# Side-chain substitutions in a nanobody directed at ribonuclease VapC

The target was the bacterial ribonuclease VapC.

Target sequence: MTRYLLDSNELINFARGREPFAIRIRDLLESGEEVGVSPVCVAEFLSNLPPERRSRWVELLLGLTVWPLSFEDGVQAGIYRYEAARSGRPLSTPDTLIAATAHRVNAIVVTENLKDFPMPGVRVMSLAEG

Starting nanobody, numbered sequentially along the chain: QVQLQESGGGLVQAGGSLRLSCAASGRISNRFVFGWFRQAPGTEREFVAAIKWSGDLTYYADSVKGRFTISIDKAKNTVYLQMNSLKPEDTAVYYCAALDVVYGSLPRDYWGQGTQVTVSS

Co-folded model of the target and the binder:
Amino acid sequence: MTRYLLDSNELINFARGREPFAIRIRDLLESGEEVGVSPVCVAEFLSNLPPERRSRWVELLLGLTVWPLSFEDGVQAGIYRYEAARSGRPLSTPDTLIAATAHRVNAIVVTENLKDFPMPGVRVMSLAEG
Amino acid sequence: QVQLQESGGGLVQAGGSLRLSCAASGRISNRFVFGWFRQAPGTEREFVAAIKWSGDLTYYADSVKGRFTISIDKAKNTVYLQMNSLKPEDTAVYYCAALDVVYGSLPRDYWGQGTQVTVSS
């Protein structure tokens, strides 16, 4: 069983049925792989949606794995952000938290923006490649 | 396929308690989300509560927080709604529903037939 952590954009792709992302995420779920998100992704996902469908979207999110943020994730995210800035490659706090959680739970980050996840020890994949 | 059957509805006085049951049959996985919805005459069906089949994540409508508790008994394939401190505005037909998350953007809900809850003043 492999763990896959969706970044916020990939969660949106799944929820909106955007191909080829939706079918490939469905294939992972049907094959018994673990597909999930962090609360960072939940917050970003819901922040872009009107309130009339909020309960429906929360139902969808409940069906995925949700890995809670830890104090250790915050420490690691800070280190990732500091080191990236020093190399001239600024990273956002949301992405560094997503990466830190993925590293801690041994999950592959699923994203179409591979360059946003250069952190050491973080495995990354795109669903558009093929 | 998943089939759902609600039970436990009835007449209860305001301030009272009632427990609804939703018996599920068919193949259920940890990616399923179960929910309770309700519909009073002349209104749209509204969300009440949801629970991930694993039992570790729940979500409640603001109108029922602190009064209602959703729970699961996996051994019996049953989802419960414990309703405490009932009010006349809780009067409705209550529906159990299940969502398989694999169908993300597609509406693939399973619904029960409903059970009437009536709260008298």

All structures, and all gains and losses in binding, were computed rather than measured.

## CDR3 and the target helices

The first step changed binder Val101 to Gln and Ser105 to Gln. The valine had packed against target Leu60, Gly63 and Leu64, and the serine against target Arg16. Together, the substitutions were predicted to reduce affinity greatly. The variant could not be placed reliably on the target, so no contacts were available to explain the loss.

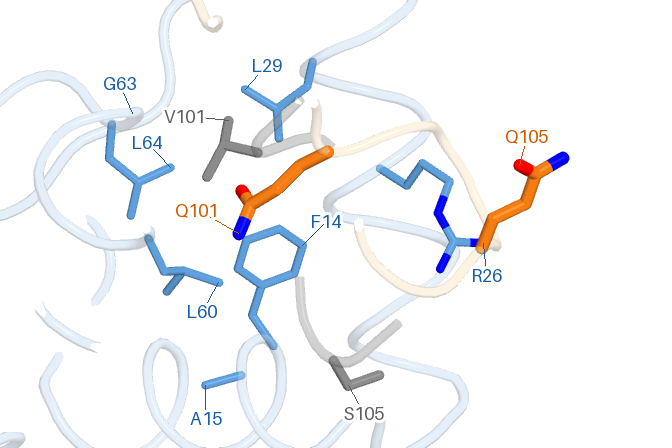
Val101 to Gln and Ser105 to Gln, overlaid on the parent pose near target Ala15, Leu60 and Leu64, with old side chains gray, new ones orange and target residues blue. These views use one predicted model apiece and draw its polar contacts as dashes; the text follows the consensus of the predictions, so the two can differ.

Val101 to Gln was next paired with Gly104 to Phe, at a binder position that had only grazed target Phe14, Ala15 and Leu60. The binder was expected to bind much more loosely. Phe104 gained nonpolar neighbours, including target Leu11, Phe14, Trp57 and Leu61, while Gln101 hydrogen-bonded to the Gly63 backbone but left Leu60 and Leu64. The ring's added packing may not have offset the loss of the valine or of glycine's flexibility.

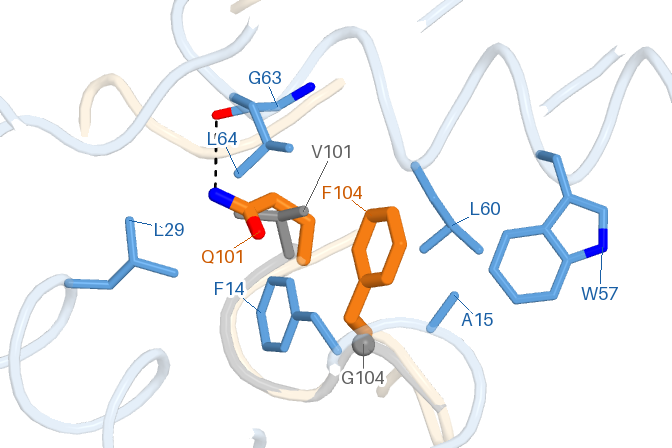
Gly104 to Phe and Val101 to Gln near target Phe14, Trp57, Leu60 and Gly63.

The third step changed binder Leu106 to Asp and Pro107 to Phe. Both original residues had brushed target Arg56, and the leucine also Arg26. This variant was a stronger predicted binder and became the parent sequence. Phe107 packed against target Arg53, Arg56 and Trp57, whereas Asp106 found no lasting partner. Binder Ser105 shifted from target Arg16 to Ala15 and Trp57. An aromatic ring suits the flat faces of arginine and tryptophan, which may explain the gain, although neither substitution was tested alone.

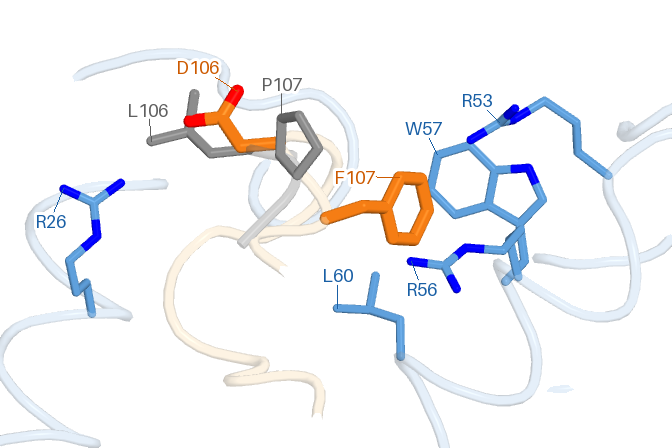
Pro107 to Phe and Leu106 to Asp near target Arg53, Arg56 and Trp57.

## CDR2 and CDR3 around target Arg56 and Leu62

Binder Leu57, which lay against target Leu62 and Val66, was changed to Thr, and Phe107, beside the arginines and Trp57, to His. The computed affinity was far lower. Thr57 retained only Leu62, and His107 hydrogen-bonded to Arg56 and touched Leu60 but lost Arg53 and Trp57. Smaller, more polar side chains apparently covered these surfaces less well.

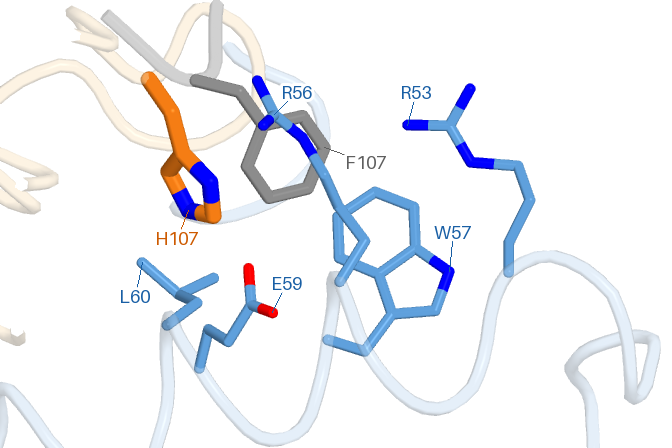
Phe107 to His near target Arg53, Arg56, Trp57 and Leu60.

The next step changed binder Lys52 to Asn. The lysine had touched target Leu62 and Gly63 and hydrogen-bonded to the Leu64 backbone. Predicted binding improved, and the substitution was carried forward. Asn52 kept only Leu62, but binder Arg31 now reached target Leu29, and binder Tyr59 reached target Ser55. A short, neutral amide may have been easier to bury than a long, charged side chain.

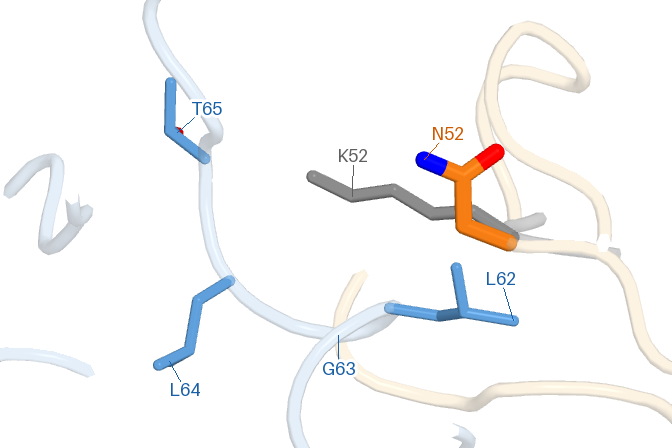
Lys52 to Asn near target Leu62, Gly63 and Leu64.

Binder Leu99 to Ser was combined with Val101 to Arg. The leucine had rested on target Glu59, and the valine on Leu60 and Gly63. In the model, this was a strongly affinity-reducing change. Ser99 scarcely reached Glu59, Arg101 kept the valine's partners, and binder Phe107 lost target Arg53 and Trp57. Lost nonpolar bulk, a charge beside Leu60, or both may have unsettled the loop.

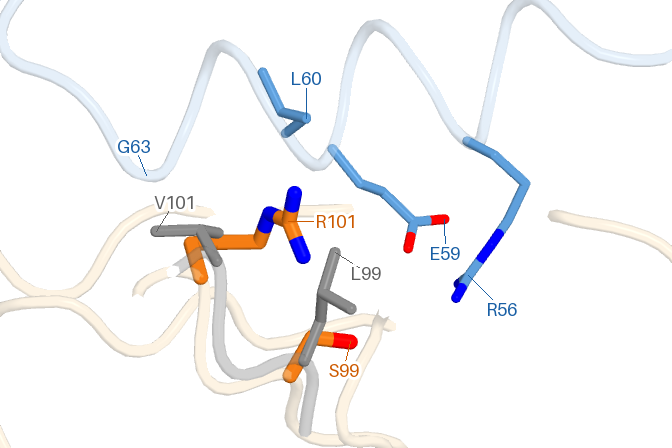
Leu99 to Ser and Val101 to Arg near target Glu59, Leu60 and Gly63.

Binder Tyr59, which packed against target Ser55 and Val58, was then changed to Pro. The binder was predicted to hold the target far more loosely, and no dependable pose emerged. Proline removed both the aromatic ring and a backbone hydrogen-bond donor, so it may have disturbed the strand as well as the contact.

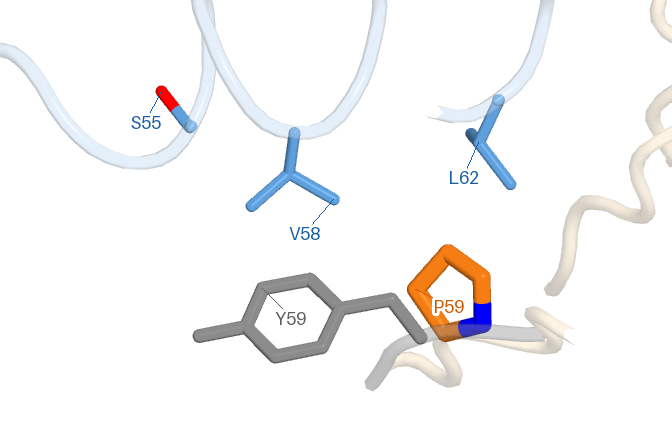
Tyr59 to Pro near target Ser55, Val58 and Leu62.

Another single substitution, binder Ile51 to Phe, replaced a residue with only a glancing contact to target Leu62. The variant was a much weaker predicted binder than the parent sequence. Phe51 made no persistent target contact, and binder Val33, Leu57 and Tyr59 lost target Glu59, Leu62 and Ser55, respectively. The effect was probably indirect, with the larger ring displacing its neighbours.

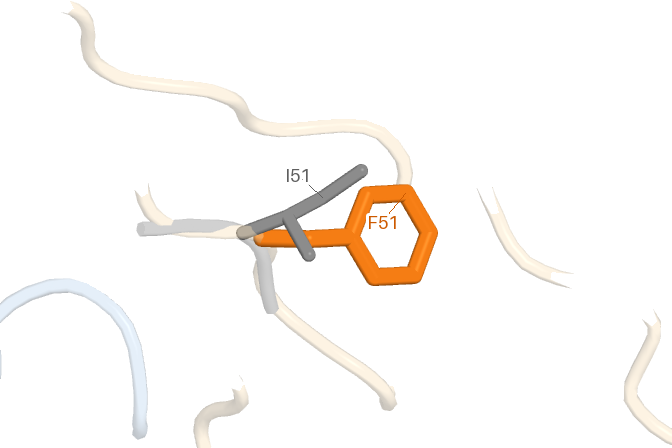
Ile51 to Phe, with no target residue close enough to be drawn.

The ninth step changed binder Val101 to Lys and Phe107 to Gln, at the contacts with target Leu60 and Gly63 and with Arg53, Arg56 and Trp57. Modelled affinity fell steeply. Lys101 hydrogen-bonded to the Gly63 backbone but left Leu60, and Gln107 made only marginal contact. As with His107, a new hydrogen bond seemed a poor exchange for nonpolar packing.

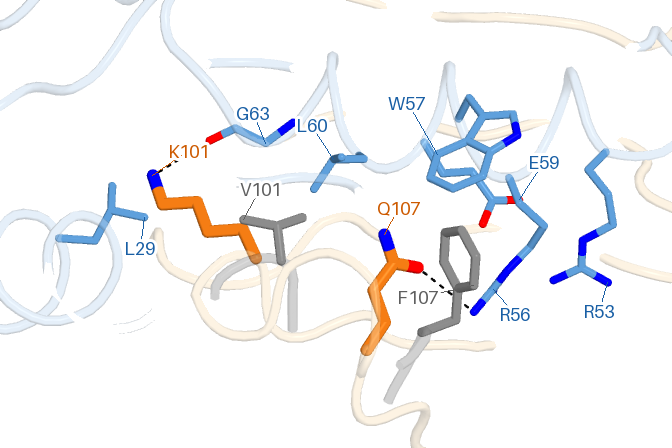
Val101 to Lys and Phe107 to Gln near target Arg56, Trp57, Leu60 and Gly63.

## CDR1 and the neighbouring loops

Binder Val33, which touched target Glu59 and Leu62, was changed to Tyr, together with Val101 to Gln beside target Leu60 and Gly63. Predicted binding deteriorated sharply, and the model gave no trustworthy arrangement of the complex. Tyrosine may have been too large, but Gln101 had also appeared in earlier losses, leaving the cause unresolved.

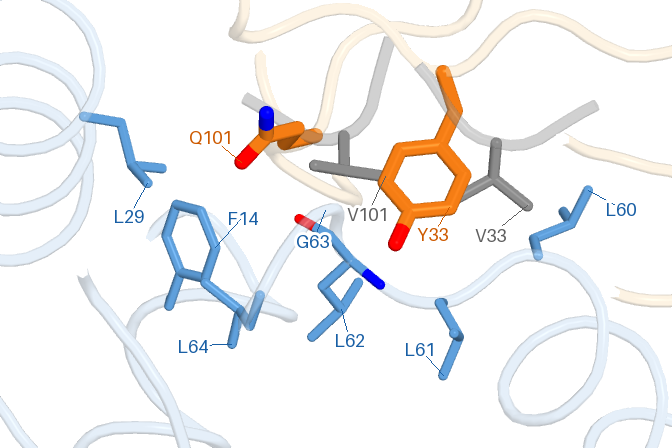
Val33 to Tyr and Val101 to Gln near target Leu60, Leu62 and Gly63.

Binder Asn52 to Lys and Phe107 to Pro restored two starting residues while retaining Asp106. The asparagine had touched target Leu62, and the ring Arg53, Arg56 and Trp57. The change was computed to reduce affinity. Lys52 regained its hydrogen bond to the Leu64 backbone, but Pro107 reached only Arg56. This supported the value of Asn52 and Phe107 as a pair.

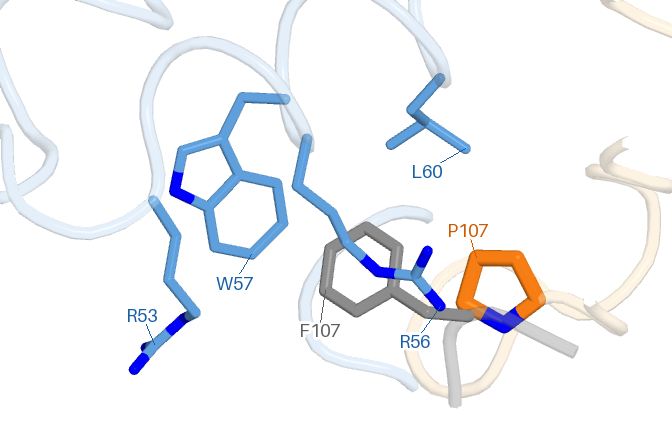
Phe107 to Pro near target Arg53, Arg56 and Trp57.

The following step changed binder Ala50 to Gln and Tyr59 to Arg. The alanine had lightly touched target Glu59 and Leu62, and the tyrosine had covered Ser55 and Val58. Much looser binding was expected, with no credible pose. Crowding at position 50 or, as with Pro59, loss of the ring could have been responsible.

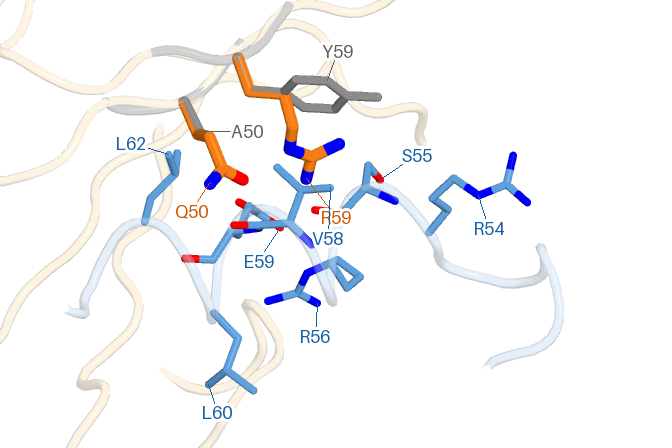
Ala50 to Gln and Tyr59 to Arg, overlaid on the parent pose near target Ser55, Val58, Glu59 and Leu62.

Binder Val102, against target Arg26 and Leu29, was changed to Thr, and Asp109, salt-bridged to target Arg56, to Trp. The variant was a weaker binder in the calculation. Thr102 exchanged Leu29 for Glu30, Trp109 lay against target Glu59, and binder Phe107 lost Arg53. Removing the charge pair and the leucine contact may each have contributed.

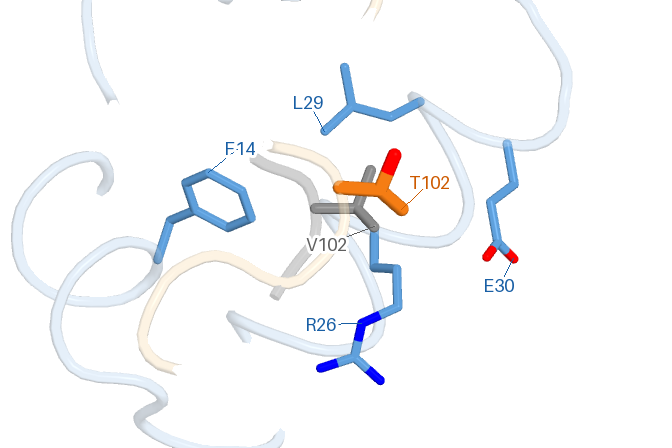
Val102 to Thr near target Arg26, Leu29 and Glu30.

Binder Arg31 to His was then combined with Ser105 to Gly. The arginine had packed against target Leu29, while the serine had hydrogen-bonded to the target Ala15 backbone and touched Trp57. Predicted affinity was higher, and both substitutions entered the parent sequence. His31 stayed on Leu29 and added a hydrogen bond to its backbone, while Gly105 kept only the main-chain bond to Ala15. Either the new bond or a more pliable CDR3 could account for the gain.

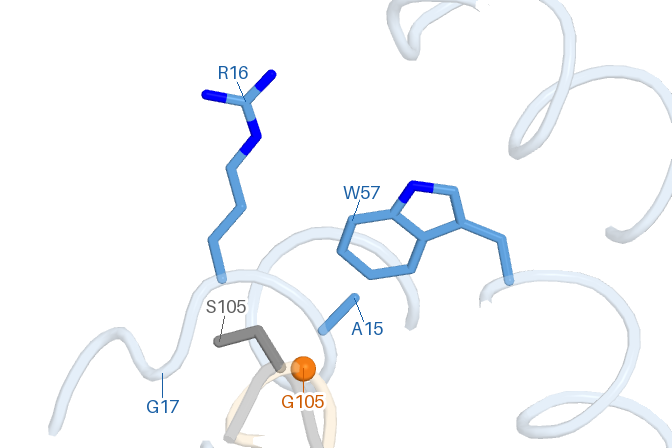
Ser105 to Gly near target Ala15, Arg16 and Trp57.

Binder Val102 to Gln and Gly105 to Leu altered the residues that packed on target Arg26 and Leu29 and bonded to Ala15, respectively. Computed binding deteriorated greatly. Gln102, like Thr102, traded Leu29 for Glu30. Leu105 kept the Ala15 bond and packed against target Arg56, Trp57 and Leu60, but binder Phe107 lost Trp57 and His31 lost its packing on Leu29. The leucine may have competed with the ring for space.

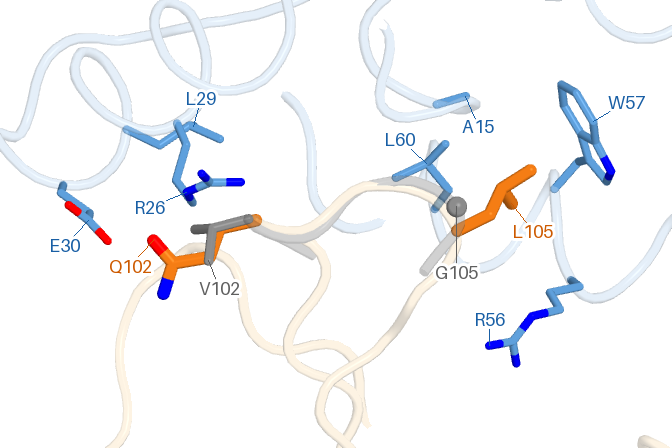
Val102 to Gln and Gly105 to Leu near target Ala15, Leu29, Trp57 and Leu60.

## The interface as a whole

The best design carried Arg31 to His, Lys52 to Asn, Ser105 to Gly, Leu106 to Asp and Pro107 to Phe. It was predicted to bind far more strongly than the starting nanobody, with a confidently modelled interface.

Final sequence: QVQLQESGGGLVQAGGSLRLSCAASGRISNHFVFGWFRQAPGTEREFVAAINWSGDLTYYADSVKGRFTISIDKAKNTVYLQMNSLKPEDTAVYYCAALDVVYGGDFRDYWGQGTQVTVSS

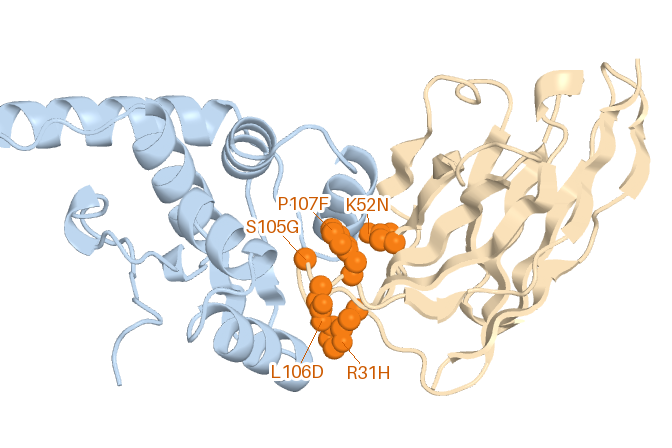
The final complex, with the target pale blue, the binder pale orange and side chains differing from the start as orange spheres.

The predictions favored nonpolar cover along the target helix containing Arg56 and Leu62. Binder Phe107 lay against target Arg53, Arg56 and Trp57, Tyr59 against Val58, and Val101 against Leu60 and Gly63. Binder Val33, Phe47, Leu57 and Leu99 together covered target Glu59 and Leu62, while Val102 covered Leu29.

Polar groups were favored where they had specific partners. Binder Asp109 paired with target Arg56 and Tyr103 hydrogen-bonded to Arg26, while His31, Asn52 and Gly105 bonded to the backbones of target Leu29, Leu62 and Ala15, respectively.

The predictions argued against polar or charged residues at binder positions 101, 102 and 107, loss of the ring at 59, and added bulk at 33, 50, 51, 104 or 105. Of these warnings, only Pro59 and Phe51 were tested in isolation, so the others remained inferences from paired substitutions.